# A helical minibinder against a Vibrio DUF4123 protein

The starting design is a 71-residue minibinder that lays two helices against a largely loop-built surface of its target, a DUF4123 domain-containing protein from Vibrio. All structures and binding effects described here are computed, and none has been measured.

Target sequence: MNKLKALMANDALNHWIVVDAIRVPDIEEQIYLHESTSEAFKLYDESPLQEFREQSPVIFQYFGAEGISEQLFNDFAFRTSSVMFSANVEVEPYRIFKHLQSLMVVNIDSKKTLLRFYSSKFWNSSIGKMAQSDIDTLLGPCQYIGWVNEDKELKVYQGKEVDEPNSNDEILNLNSSYFLELI

Starting design: MSKEKKKRKEAAEMLLSSAEQLVEDYKEEENPENKEKTKELIIKLLEIVRNMSGPKNSKKVKKLLKKVKKQ

A model of the two together, with the target as the first chain:
Amino acid sequence: MNKLKALMANDALNHWIVVDAIRVPDIEEQIYLHESTSEAFKLYDESPLQEFREQSPVIFQYFGAEGISEQLFNDFAFRTSSVMFSANVEVEPYRIFKHLQSLMVVNIDSKKTLLRFYSSKFWNSSIGKMAQSDIDTLLGPCQYIGWVNEDKELKVYQGKEVDEPNSNDEILNLNSSYFLELI
Amino acid sequence: MSKEKKKRKEAAEMLLSSAEQLVEDYKEEENPENKEKTKELIIKLLEIVRNMSGPKNSKKVKKLLKKVKKQ
């Protein structure tokens, strides 16, 4: 919680949470109740997965509402099936949304794979095992990736200088040998 | 195979792989009300995958459905 408050106090950042709406089926109601200035977006909308939008993860801008913070740390489903991305306020929200959409389907060893990057288990298991270039790919235009571990502690990966974002017409590649376990 | 059929088959296979991970996480759910709501959504997902992937994946989908329904 203290690490989250420090991150939220940085006025140069906007924060976005992606949640697995199958595991947190009332997420849109929670957003409406606790973060009412934010709107929920379906990650699958306007993508090849649009016909499955009922099953889509949800993304919303997080402004630090305590009701969301309590779920993020204390609700098992929310904690284990969410991830936060933080970016400089100068990065337009549309670019964040398009980046997060591009993470849904990636190439691993030339095989198209639906990546569950909104699972805290993914980050717990992968962060120390992936190459820097893959971390840069996952960060895109963002500065931080945050997730809550099994000890209910916020873990934050701070990005370095990022390369120019990939175009929306290209499927991103993840090259670390660790990712072969996902195919 | 048409371009659209190939895309739907690829989507179904990706969704099936994602569903396997989801079912394992679902087994750890502690809140009974959330577990029941999530169960309904997982069953819907698996039925969609079954309808789109044809007989090739029917054994795996059937096994996952049994796992979920026993919870």

The binder's first helix runs past target Phe52 and Leu114 toward target Arg116 and Lys121, with salt bridges near both ends. Its second helix lies alongside, touching target Pro25, Ile22, Gln55 and Phe52. Each substitution below is made in the binder, on the best design so far.

## Along the first helix

Glu10Asp together with Leu15Phe gives a far poorer predicted binder. Binder Asp10 keeps the salt bridge that glutamate makes with target Lys112. Binder Leu15, however, lies against target Phe52 and Leu114, whereas the phenylalanine touches target Tyr44 instead, and the whole binder shifts. The ring may fit poorly here, but the two substitutions cannot be judged separately. The starting design stays.

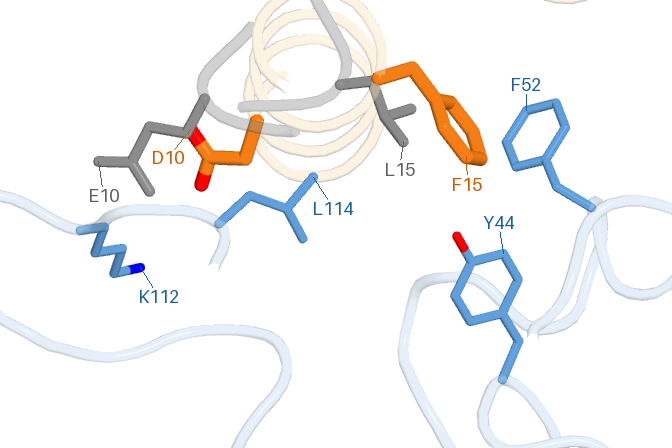
Leu15Phe and Glu10Asp near target Tyr44, Phe52, Lys112 and Leu114, with old side chains in gray, new ones in orange and target residues in blue. These views use one predicted model apiece and draw its polar contacts as dashes; some don't hold up in repeat predictions, and the text doesn't count them.

Leu15Tyr is predicted to impair binding and is set aside. The tyrosine retains leucine's contacts with target Phe52 and Leu114, and also touches and hydrogen-bonds to target Tyr44. These additions do not explain the decline. One possibility is that the site accommodates a compact aliphatic side chain more easily than a rigid ring.

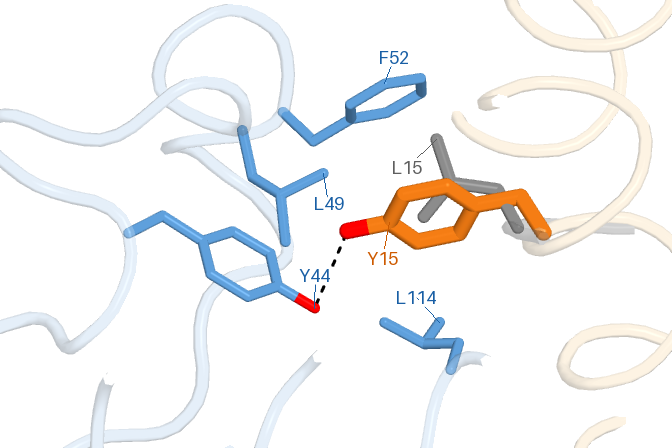
Leu15Tyr beside target Tyr44, Leu49, Phe52 and Leu114.

For Asp25Glu, the predicted effect is strongly negative, so aspartate remains. Binder Asp25 touches target Arg23 and forms a salt bridge with target Lys121, while glutamate only rests against the lysine. The binder shifts, and its Leu22 leaves target Ile22 and Arg23. The extra methylene probably puts the charge in a less suitable place, a reminder that a conservative substitution can still disturb the geometry.

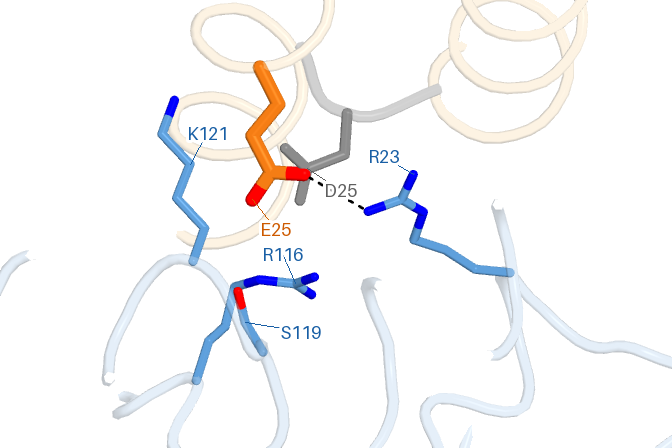
Asp25Glu with target Arg23, Arg116, Ser119 and Lys121.

Met14Leu with Gln21Glu is predicted to improve binding. Binder Leu14 covers the same patch as methionine, made of target Val105, Lys112, Thr113 and Leu114. Binder Glu21 stays against target Arg116, as glutamine does, and adds a salt bridge to it. Elsewhere, binder Asn34 gains a hydrogen bond to the backbone of target Arg23. The new charge pair is a plausible contributor, though neither substitution can take sole credit. Both are carried forward.

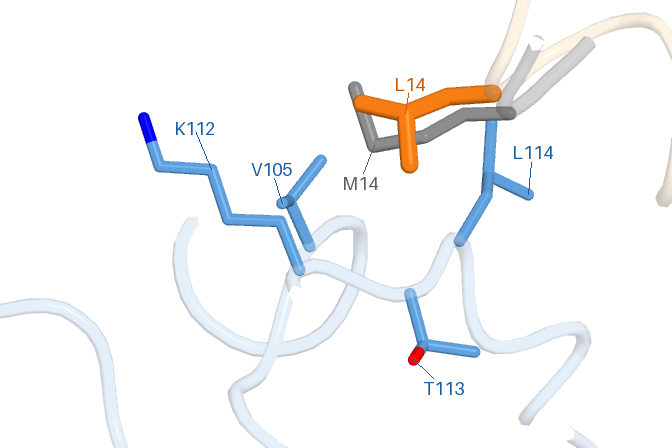
Met14Leu against target Val105, Lys112, Thr113 and Leu114.

## The Ile22 loop and the strand patch

Thr38Ile makes a much poorer predicted binder, for which no reliable binding position emerges. Binder Thr38 touches target Ile22 and hydrogen-bonds to its backbone. Isoleucine is branched like threonine but is larger and has no hydroxyl, so it may crowd the loop while leaving that backbone group unpartnered. This is tentative without a trustworthy structure. Threonine stays.

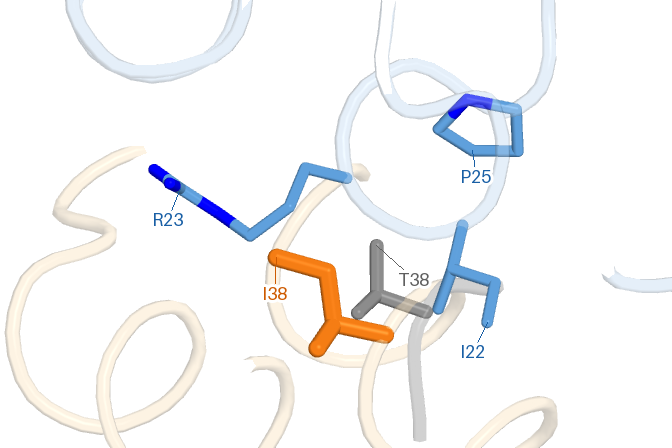
Thr38Ile, overlaid on the earlier design's pose, near target Ile22, Arg23 and Pro25.

The predicted effect of Leu14Arg is also strongly negative, and again the binder's placement is uncertain. Binder Leu14 lies across the target strand residues Val105, Lys112, Thr113 and Leu114. Arginine would bring a positive charge onto this largely nonpolar patch and close to the lysine, which seems a likely source of trouble. Leucine is retained.

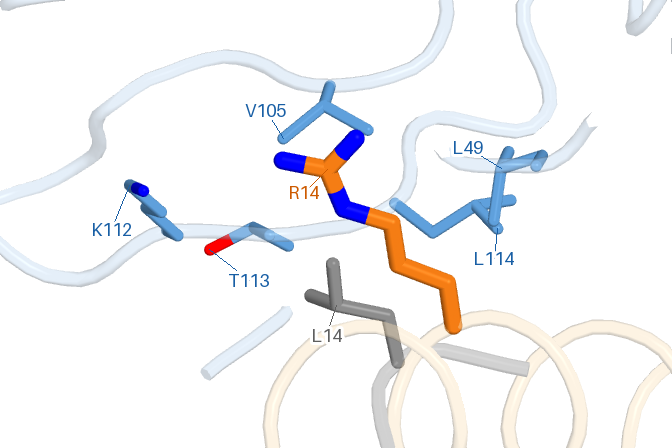
Leu14Arg, overlaid on the earlier design's pose, with target Leu49, Val105, Lys112, Thr113 and Leu114.

## Around target Phe52 and Glu51

With Val49Met, the design is a better predicted binder. Binder Val49 has no consistent contact with the target, but the longer methionine reaches target Phe52. Binder Leu45 now meets that ring too, and binder Met52 touches target Glu51. A flexible, nonpolar side chain suits an aromatic surface, and fuller burial of the ring probably accounts for the gain. Met49 joins the best design so far.

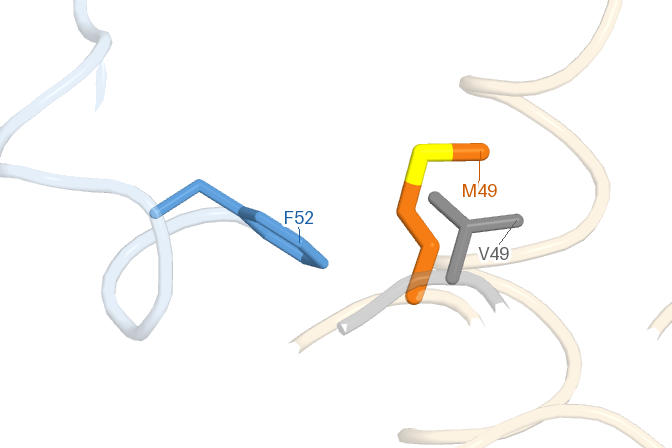
Val49Met beside target Phe52.

Leu45Asn is predicted to impair binding and is dropped. Binder Leu45 touches target Phe52 and Gln55. Asparagine stays with the glutamine and hydrogen-bonds to it, but leaves the ring, and binder Leu41 loses touch with target Ile22. A hydrogen bond often adds little when water could supply it, and this one apparently does not repay the lost nonpolar contact.

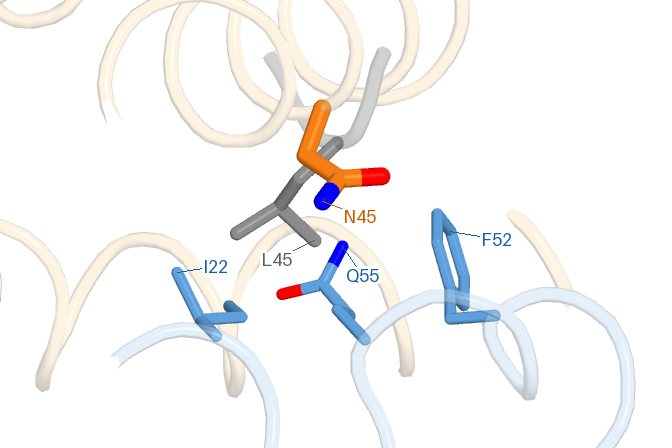
Leu45Asn among target Ile22, Phe52 and Gln55.

Arg8Lys leaves predicted binding about the same. Both side chains rest against target Glu51 and form a salt bridge with it, suggesting that either positive group serves here. The best design so far keeps Arg8.

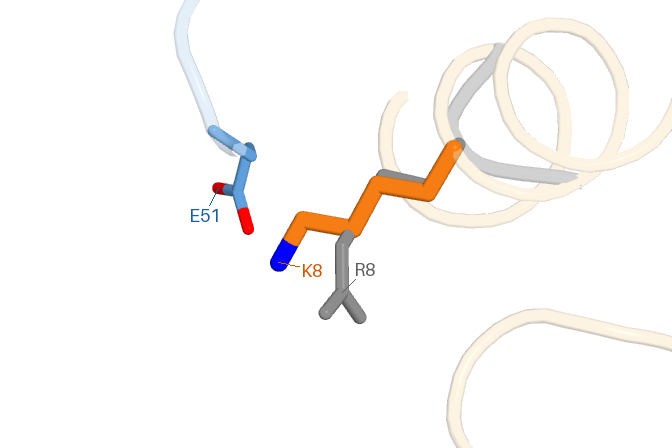
Arg8Lys next to target Glu51.

## The Ile22 loop, Arg116 and their surroundings

For Thr38Met, the predicted effect is roughly neutral, and threonine is kept. Methionine gives up the hydrogen bond to the backbone of target Ile22 but touches both that residue and target Arg23. Binder Leu41 gains a backbone hydrogen bond to target Gln55, while binder Asp25 loses its salt bridge with target Lys121. Threonine's hydrogen bond is therefore dispensable in this setting, perhaps because an unbranched chain can adapt to the loop and compensate.

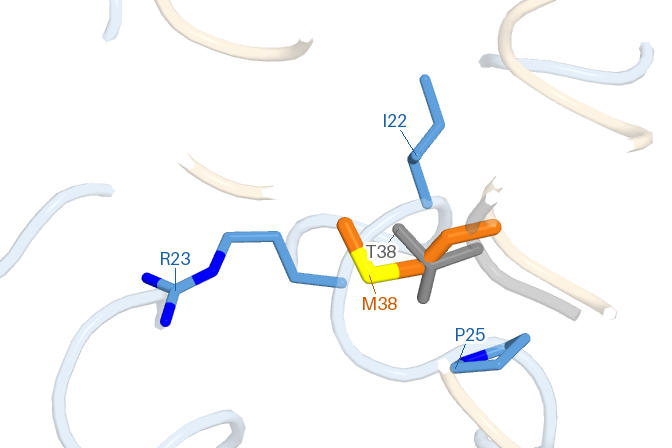
Thr38Met with target Ile22, Arg23 and Pro25.

Glu21Trp yields a poorer predicted binder and is not kept. Tryptophan still lies against target Arg116 but cannot form the salt bridge that glutamate does. Aromatic rings can pair well with arginine, yet this site seems to prefer an opposite charge.

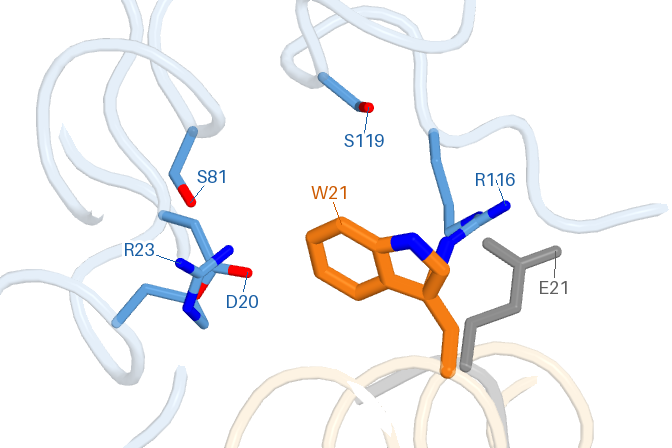
Glu21Trp near target Asp20, Arg23, Arg116 and Ser119.

Combining Arg8Lys with Ile42Phe is predicted to impair binding severely, and neither is adopted. Binder Lys8 preserves the salt bridge to target Glu51, though it lies less closely against it. Binder Ile42 touches target Ile22, whereas phenylalanine finds no lasting contact with the target. Since Arg8Lys alone is neutral on this same design, Ile42Phe is the likely cause. Its ring may be too bulky for the space that isoleucine fills.

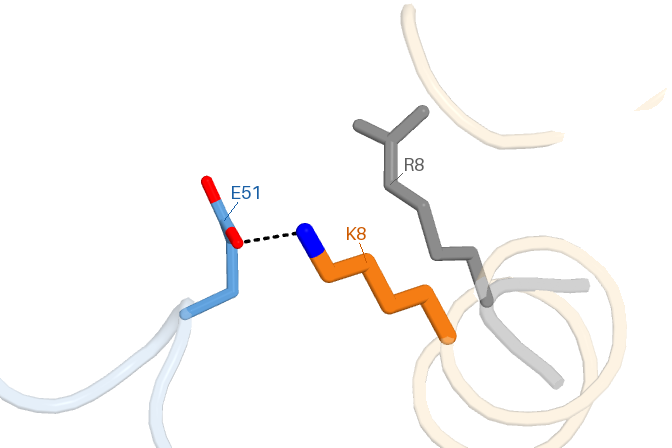
Arg8Lys, one of this design's two substitutions, with target Glu51.

Asp25Gln makes little difference to predicted binding, so aspartate stays. In the best design so far, binder Asp25 touches target Arg23 and forms salt bridges with target Arg116 and Lys121. Glutamine keeps the Arg23 contact and hydrogen-bonds to Arg116, which binder Leu22 now also touches. Those salt bridges are evidently not essential. Glutamine is as long as glutamate, so the earlier glutamate result may reflect misplaced charge more than length, although the two are tested on different designs.

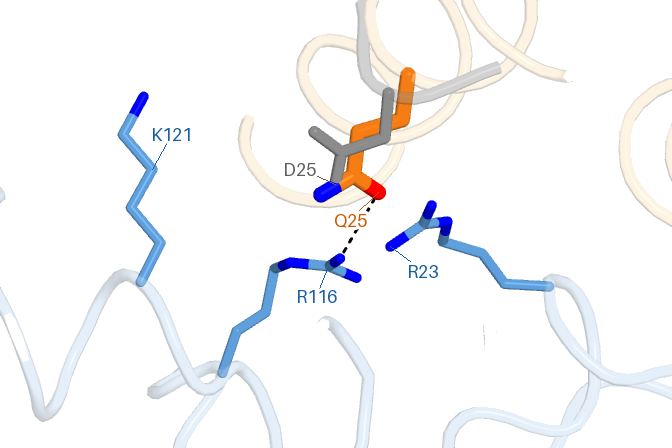
Asp25Gln with target Arg23, Arg116 and Lys121.

The predicted effect of Arg8Lys paired with Thr38Ile is negative, and the pair is discarded. Binder Lys8 again holds the salt bridge with target Glu51. Binder Ile38 spreads over target Ile22, Arg23 and Pro25 but lacks threonine's hydrogen bond, and binder Glu28 comes away from target Phe76. Given the neutral result for lysine alone, isoleucine is the probable culprit. Methionine also lacks that bond and is tolerated, which points to isoleucine's shape as part of the problem.

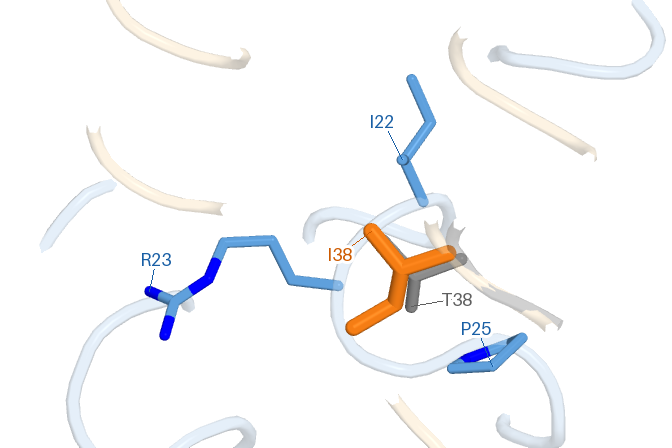
Thr38Ile against target Ile22, Arg23 and Pro25.

Glu21Leu plus Asp25Glu gives a far poorer predicted binder, and neither substitution is carried on. Binder Leu21 touches target Arg116 without glutamate's salt bridge. Binder Glu25 pairs with target Arg23 and Arg116, but loses target Lys121 and brings its negative charge close to target Asp20. Binder Glu28 also loses its salt bridge to that lysine. Lost attraction and new repulsion could both contribute, and their shares cannot be separated.

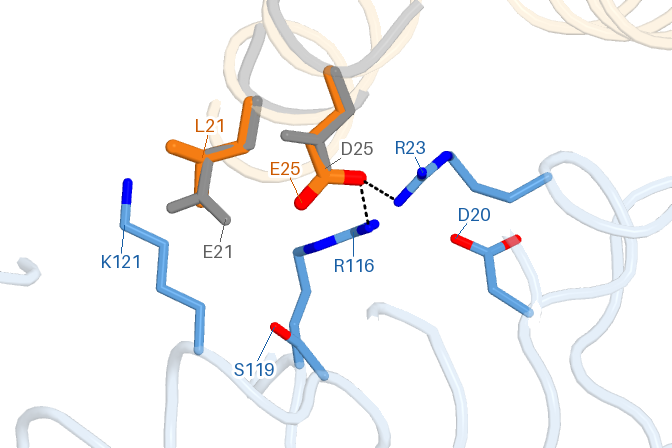
Asp25Glu and Glu21Leu near target Asp20, Arg23, Arg116 and Lys121.

Tyr26Leu is predicted to improve binding and becomes part of the best design so far. Neither side chain makes a persistent contact with the target, although binder Leu22 gains one with target Arg116. Direct contacts do not explain the result. Leucine favors helices and may help the binder hold its shape.

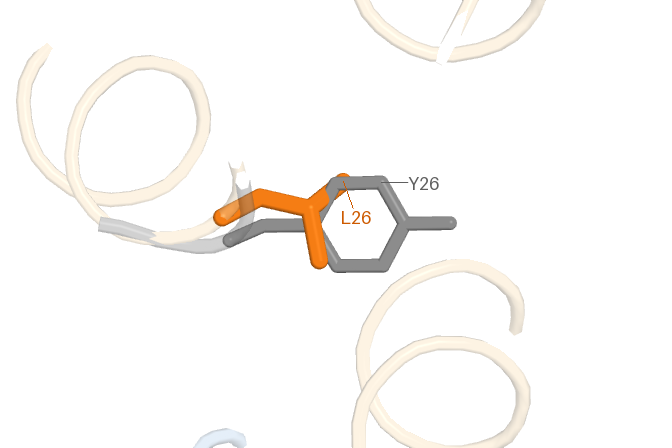
Tyr26Leu, with no target residue near enough to be drawn.

On this updated design, Thr38Ile is a poorer predicted binder, so threonine remains. Isoleucine again replaces the hydrogen bond to the backbone of target Ile22 with contacts across target Ile22, Arg23 and Pro25. Binder Asn34 loses its hydrogen bond to the backbone of target Arg23 and its contact with target Pro25, and binder Leu22 leaves target Arg116. The stiff, branched side chain appears to gain contacts at its neighbors' expense.

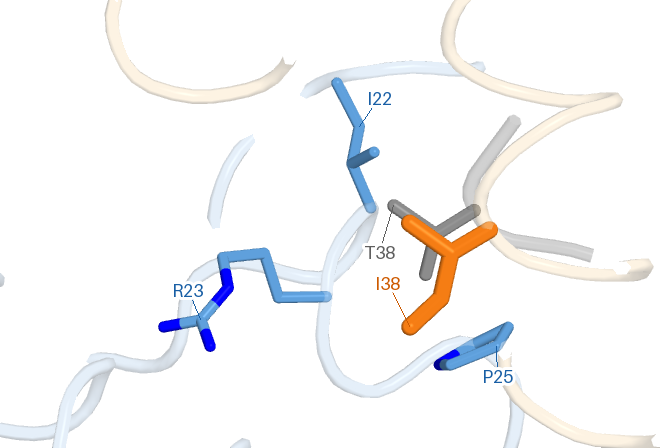
Thr38Ile beside target Ile22, Arg23 and Pro25.

## The whole interface

The best design overall carries Met14Leu, Gln21Glu, Tyr26Leu and Val49Met. It is a far better predicted binder than the starting design, and its interface is modelled with confidence.

Final design: MSKEKKKRKEAAELLLSSAEELVEDLKEEENPENKEKTKELIIKLLEIMRNMSGPKNSKKVKKLLKKVKKQ

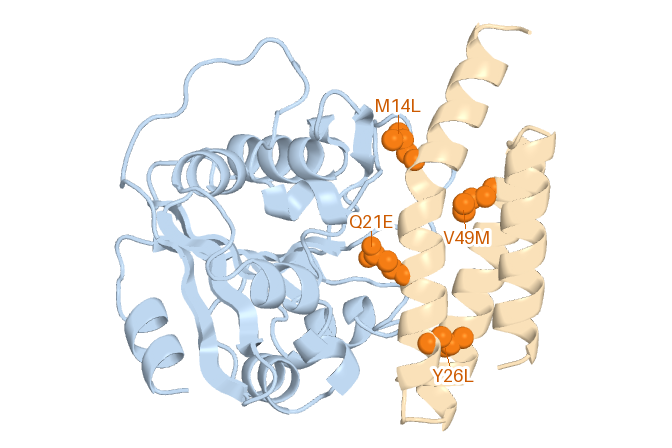
The final complex, with the target in pale blue, the binder in pale orange and side chains that differ from the start as orange spheres.

The predictions favor nonpolar cover for target Phe52, supplied by binder Leu15, Leu45, Ile48, Met49 and Met52, and for the strand patch around target Leu114, supplied by binder Leu14 and Leu15. They disfavor arginine at binder position 14, aromatic rings at 15 and asparagine at 45.

At the target's Ile22 loop, they favor binder Leu22, Leu41 and Ile42, with Asn34 and Thr38 hydrogen-bonding to the backbone. Methionine is tolerated at position 38, but isoleucine there and, probably, phenylalanine at 42 are best avoided. Away from the target, leucine is preferred to tyrosine at binder position 26.

Among the charged sites, the predictions favor glutamate at binder position 21 for target Arg116, and accept arginine or lysine at 8 for target Glu51. Binder position 25 takes aspartate or glutamine, while glutamate is disfavored. Throughout, they favor side chains that match the local shape and charge without displacing their neighbors.